# Substitutions in a minibinder against an H-NS histone family protein

The target is an H-NS histone family protein from Betaproteobacteria.

Target sequence: MASYEELLSQIKSLEIQAEDARKQEIAGAIGEIRAIMAKFGITVDDLGGKGKAKRGSVAAKYRDPVSGKTWTGRGRRPAWAVELEQQGKSLEDFRA

Starting minibinder sequence: SNGMSRRDAREALSLLFAMALHGTGEREFRRLMRRIPDKRSALYQALMRIARKIVRINRAANQ

All structures and binding effects described here come from computation rather than measurement.

## L13F

Each candidate is built on the best design so far, called the reference, which at first is the starting minibinder. The L13F substitution enlarges Leu13, a residue in the binder's first helix that rests against the target's Ile36, Met37 and Ile42.

When the candidate's binding is modelled, the result is parity with the reference. Phe13 keeps the leucine's partners and also reaches the target's Ile33, but the binder's Arg6 loses its hydrogen bonds to the backbone of target Phe40 and Gly41. The gain in one place may offset the loss in the other. Leu13 stays.

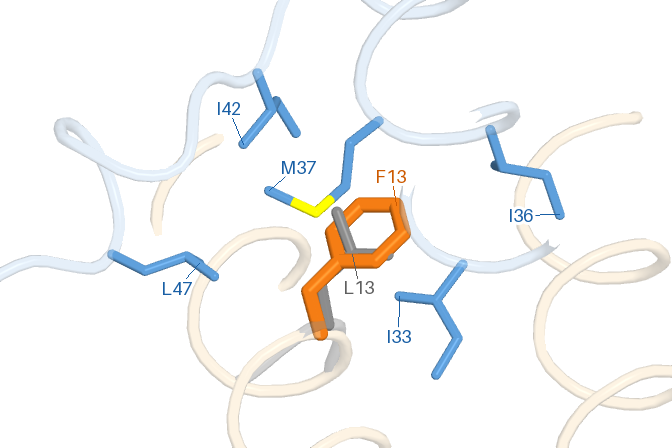
Close-up of L13F, with the old side chain in gray, the new one in orange, and the target's Ile33, Ile36, Met37, Ile42 and Leu47 in blue. Throughout, dashed lines are the polar contacts of just the one model drawn; some don't hold up in repeat predictions, and the text doesn't count them.

## F17L

One turn along the same helix, the binder's Phe17 lies across the target's Ile33, Met37 and Leu47. F17L replaces its ring with a smaller, branched side chain.

The candidate's predicted grip on the target is no tighter or looser than before. Leu17 holds on to Ile33 but no longer reaches Met37 or Leu47. This suggests that the outer contacts of the ring contribute little, or that the neighboring side chains cover the patch well enough. The reference keeps Phe17.

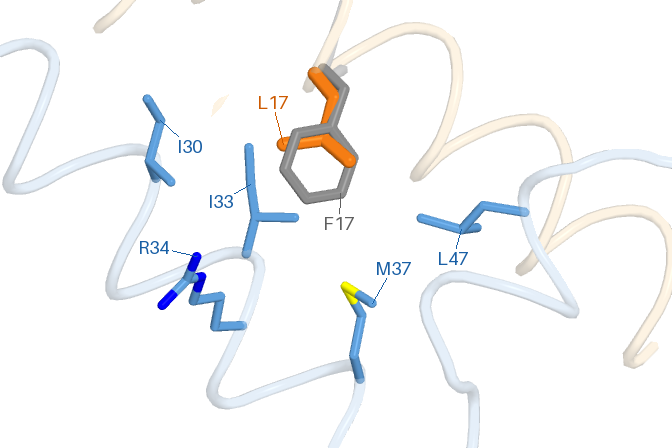
Close-up of F17L with the target's Ile30, Ile33, Arg34, Met37 and Leu47.

## R10I

Arg10, in the binder's first helix, leans against the target's Asp46 and Leu47. R10I exchanges this long, positively charged side chain for a compact hydrophobic one.

With this substitution, predicted binding improves. Ile10 preserves both contacts and adds the target's Ile42, a loop residue. Although the arginine lies beside an aspartate, it forms no salt bridge with it in the model, so little may be lost with the charge. Isoleucine probably makes a better cover for the nonpolar surface of Ile42 and Leu47. R10I is carried forward, and this candidate becomes the reference.

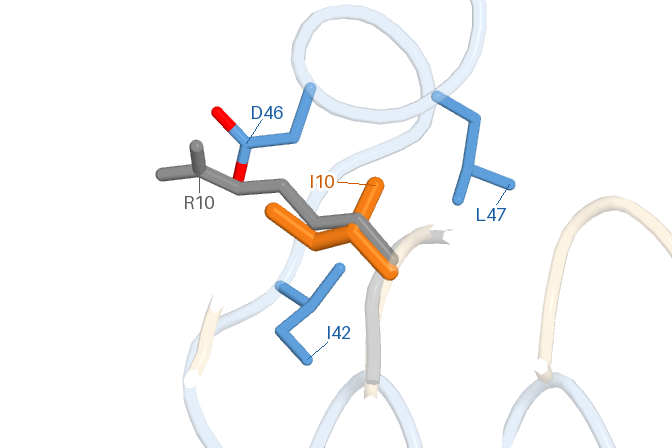
Close-up of R10I with the target's Ile42, Asp46 and Leu47.

## L16F

The binder's Leu16, also in the first helix, meets the target at Ile33. L16F puts a broad aromatic ring in its place.

As a result, predicted affinity decreases sharply. Phe16 touches the target's Ala29 and Ile30 as well as Ile33. Elsewhere, binder Leu13 gains contact with target Ile33 and binder Ile50 with target Ala29, while binder Leu21 parts from target Ile30. These shifts suggest that the rigid ring fits only by displacing the surrounding helices. A side chain can touch more of the target and still make the overall fit poorer. Leu16 is retained.

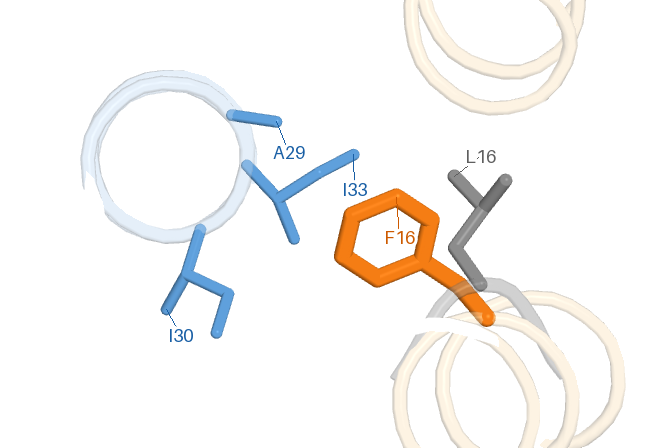
Close-up of L16F with the target's Ala29, Ile30 and Ile33.

## F17Y

F17Y adds a hydroxyl group to the binder's Phe17, whose ring sits against the target's Ile33, Met37 and Leu47.

The substitution is predicted to render the binder neither more nor less potent at binding. Tyr17 keeps those contacts, extends to the target's Ile30 and forms a hydrogen bond with its Arg34. The new bond may do no more than replace bonds that both groups would otherwise make with water. Since leucine performs similarly, position 17 appears tolerant of different sizes, provided there is a hydrophobic body to meet Ile33. The reference is unchanged.

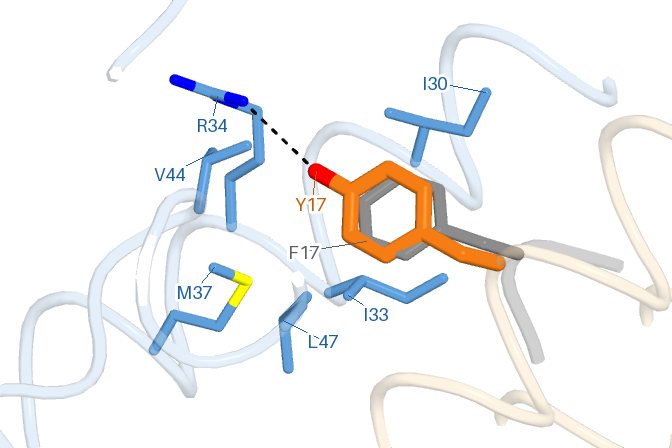
Close-up of F17Y with the target's Ile30, Ile33, Arg34, Met37, Val44 and Leu47.

## H22F

His22, in the binder's first helix, has no persistent partner on the target. H22F turns its polar ring into a nonpolar one.

In the computed comparison, this candidate binds on a par with the reference. Phe22 likewise stays clear of the target. Added hydrophobicity presumably has little to offer where there is no opposing surface to bury it against. His22 remains.

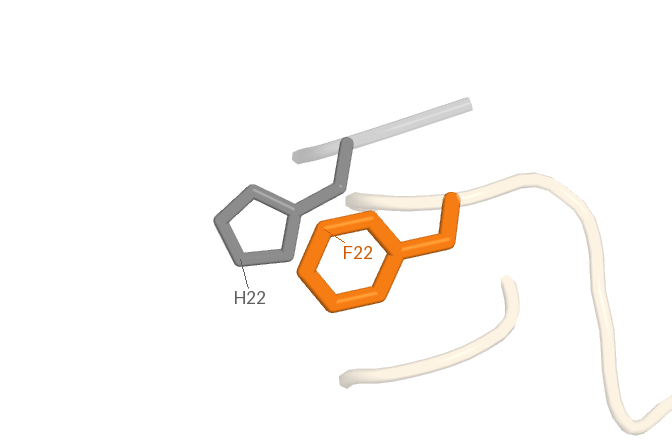
Close-up of H22F, with no target residue near enough to be drawn.

## L47K

The binder's own Leu47 lies in its third helix and only grazes the target's Ile36. L47K introduces a positive charge at this position.

The candidate's modelled grip on the target is far looser than before. Lys47 makes the same marginal contact, while binder Leu43 comes to rest on target Ile36 and binder Leu13 loses target Met37. These small changes do not explain so large a loss. One possibility is that the leucine helps hold the binder's helices together just behind the interface, where a charge would be costly to bury. The substitution is dropped.

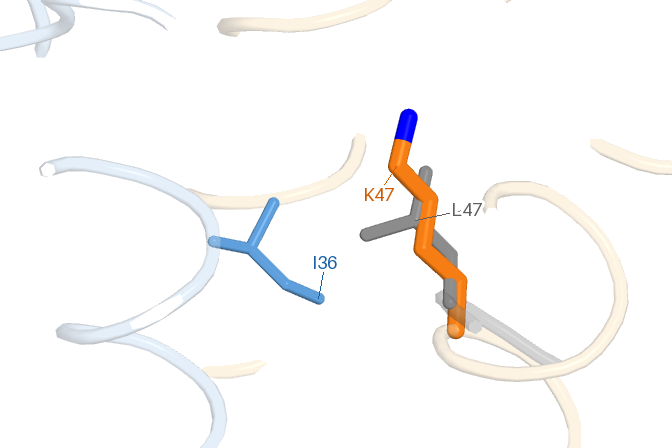
Close-up of the binder's L47K substitution with the target's Ile36.

## I50Y

Ile50, in the binder's third helix, nestles against Glu32, Ile33 and Ile36 on a helix of the target. I50Y substitutes a much longer aromatic side chain with a polar tip.

Here predicted binding suffers severely. The candidate cannot be placed on the target with any certainty, so no contacts can be assigned to Tyr50. A plausible reading is that the space between the helices is too shallow for the ring, although no dependable structure is available to confirm this. The reference keeps Ile50.

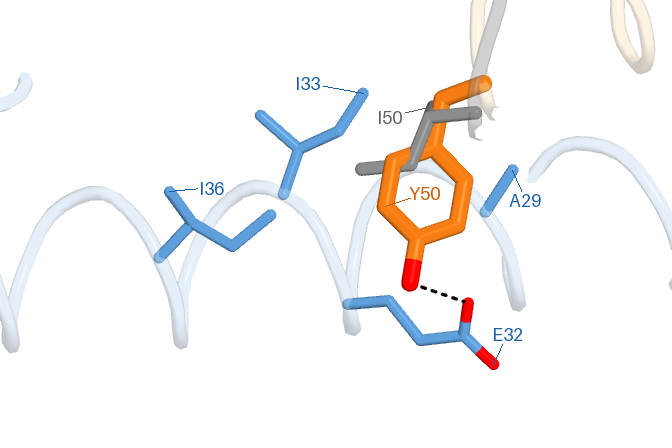
Close-up of I50Y with the target's Ala29, Glu32, Ile33 and Ile36.

## A9L

Ala9, in the binder's first helix, just brushes the target's Ile42. A9L extends its methyl group into a larger hydrophobic side chain.

As a result of A9L, predicted affinity increases. Leu9 settles against both Phe40 and Ile42 of the target, where a helix gives way to a loop. The alanine probably leaves room over this nonpolar patch, which leucine can fill without forcing its neighbors aside. The candidate, carrying R10I+A9L, becomes the reference.

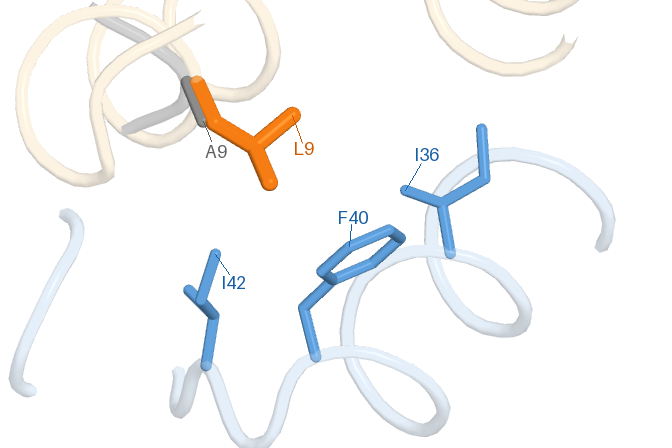
Close-up of A9L with the target's Ile36, Phe40 and Ile42.

## L16M

L16M replaces the binder's Leu16, which contacts the target's Ile33, with an unbranched side chain of similar volume.

The change leaves the binder's expected potency against the target about where it was. Met16 meets Ile33 just as the leucine does. Taken with the large loss for phenylalanine, this suggests that the site accepts a medium-sized, adaptable hydrophobic residue but not a rigid ring. Leu16 stays in the reference.

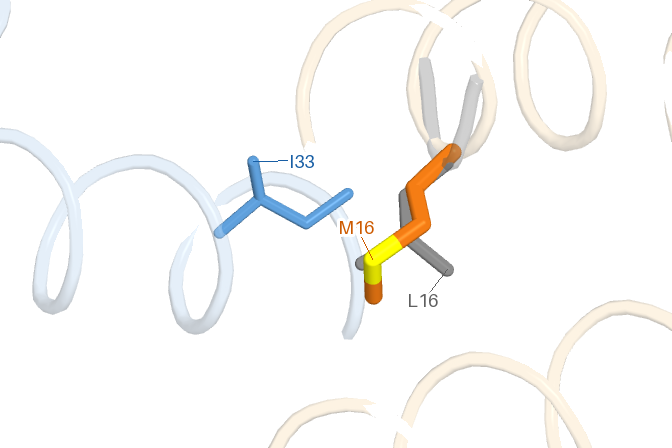
Close-up of L16M with the target's Ile33.

## I50V

In the current reference, the binder's Ile50 bears on the target's Glu32 and Ile33. I50V shortens it by one carbon.

Modelling the candidate's binding gives much the same result as for the reference. Val50 preserves both contacts, although the neighboring binder residue Arg49 loses its salt bridge to Glu32. Valine has the same branching close to the backbone as isoleucine and probably occupies the space in a similar way. The position thus seems to tolerate a little trimming far better than enlargement to tyrosine. Ile50 is retained.

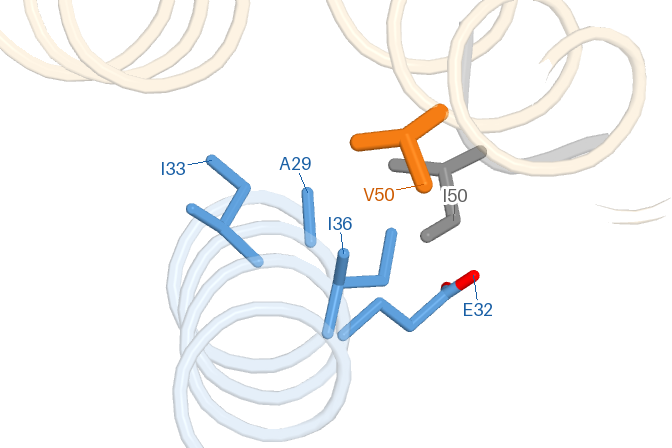
Close-up of I50V with the target's Ala29, Glu32, Ile33 and Ile36.

## K53I

Lys53, in the binder's third helix, forms a salt bridge with the target's Glu32. K53I replaces it with an uncharged, hydrophobic residue.

The candidate is predicted to hold the target about as tightly as before. Ile53 only skims Glu32, and binder Leu21 loses its contact with target Ile30. Salt bridges exposed to water often contribute little, because each partner is already well solvated when apart, and that may be the case here. Lys53 remains.

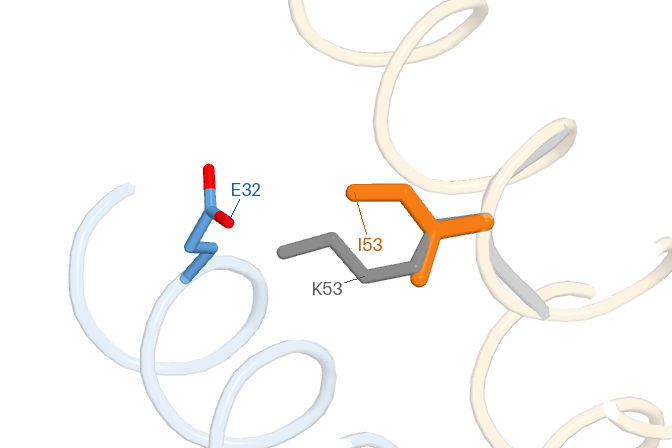
Close-up of K53I with the target's Glu32, the old binder being superimposed on the new pose.

## S14F

The binder's Ser14, in the first helix, makes only glancing contact with the target's Leu47. S14F replaces the small polar side chain with a large nonpolar one.

Predicted binding is essentially unaffected. Despite its size, Phe14 engages Leu47 no more closely than the serine does. The position probably points past the target, so that extra bulk extends mainly into solvent. The reference keeps Ser14.

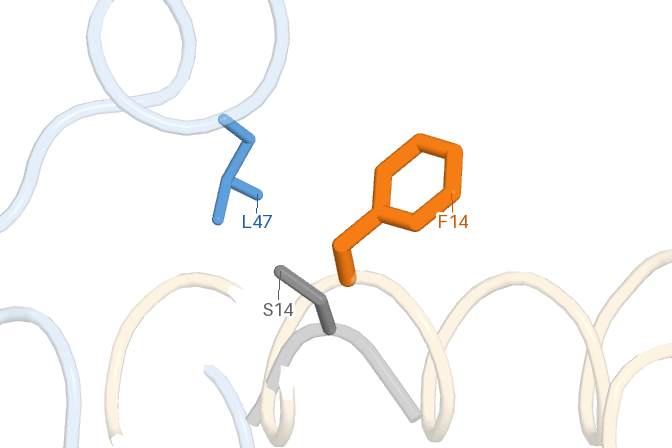
Close-up of S14F with the target's Leu47.

## R6K

Arg6, in the binder's first helix, hydrogen-bonds to the backbone of the target's Phe40 and Gly41 and forms a salt bridge with its Asp46. R6K keeps the charge but replaces the forked guanidinium group with an amine.

Computed affinity holds. Lys6 makes none of those bonds and only lightly touches Phe40, Gly41 and Ile42. The arginine's polar network, well formed as it looks, may therefore add little net strength. Whether the charge itself matters remains open, since both residues carry it. Arg6 stays.

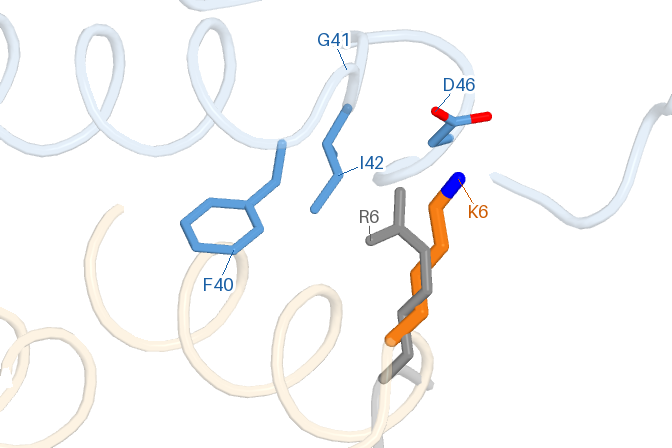
Close-up of R6K with the target's Phe40, Gly41, Ile42 and Asp46.

## R49D

In the reference, Arg49 of the binder's third helix joins Lys53 in pairing with the target's Glu32. R49D shortens the side chain and reverses its charge.

The substitution makes the binder no more or less potent in the prediction. Asp49 has no lasting contact with the target. It may be too short to bring its charge near Glu32, and Lys53 is still available as a partner for the glutamate. As with K53I, removing one of these salt bridges appears to cost little. The reference is unchanged.

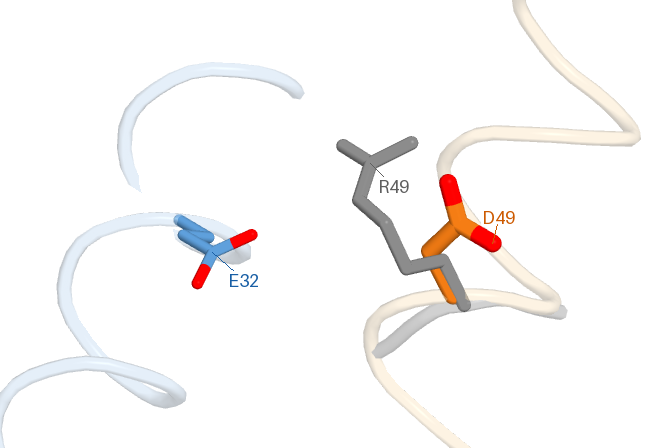
Close-up of R49D with the target's Glu32.

## L43Y

Leu43, in the binder's third helix, rests against the target's Phe40. L43Y offers that ring an aromatic neighbor.

When this candidate's binding is modelled, the result is a loss relative to the reference. Tyr43 still touches Phe40, so the contacts alone do not account for the decline. The longer, flatter side chain may fit less comfortably, or its hydroxyl may lack a suitable partner. Leu43 is retained.

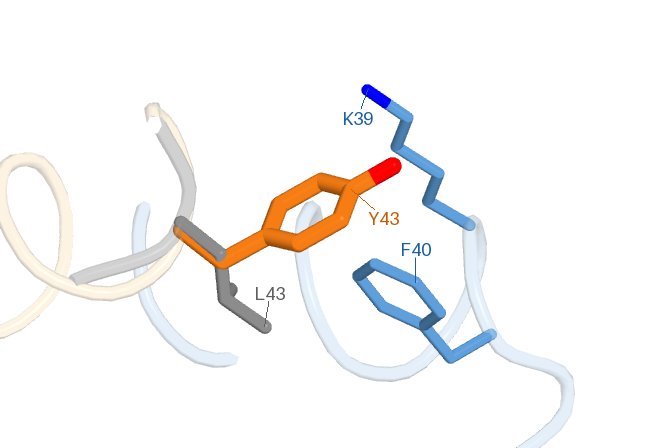
Close-up of L43Y with the target's Lys39 and Phe40, the old binder being superimposed on the new pose.

## The R10I+A9L design and what the target favors

The best design overall carries R10I+A9L. It is predicted to bind far better than the starting minibinder, and its interface is modelled with confidence.

Final minibinder sequence: SNGMSRRDLIEALSLLFAMALHGTGEREFRRLMRRIPDKRSALYQALMRIARKIVRINRAANQ

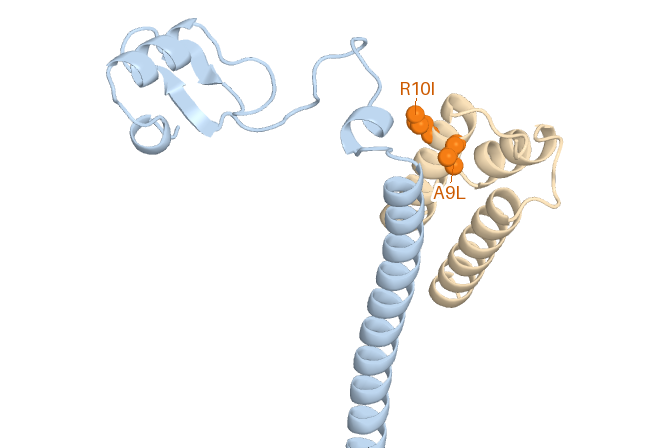
The final complex, with the target in pale blue, the binder in pale orange, and the side chains that differ from the start as orange spheres.

The predictions favor a binder that covers the target's hydrophobic surface, from Ile26 through Ile33 and Phe40 to Ile42 and Leu47, with closely fitting nonpolar side chains. Both gains come from aliphatic residues beside the target's Ile42: leucine at binder position 9 and isoleucine at position 10. Binder positions 13, 16, 17 and 50 surround the target's Ile33. Of these, 13 and 17 accept either leucine or an aromatic ring, whereas 16 favors leucine or methionine and 50 favors isoleucine or valine. Leucine is also preferred to the alternatives tried at binder positions 43 and 47. The binder's Ala20, Leu21, Ile54 and Ile57 extend the contact along the target's helix, but their preferences are untested.

The polar bonds made by binder positions 6, 49 and 53 appear individually dispensable, and phenylalanine at 14 or 22 brings no predicted benefit. The changes to avoid, according to the predictions, are aromatic rings at binder positions 16, 43 and 50, and a lysine at binder position 47, even though that residue scarcely meets the target.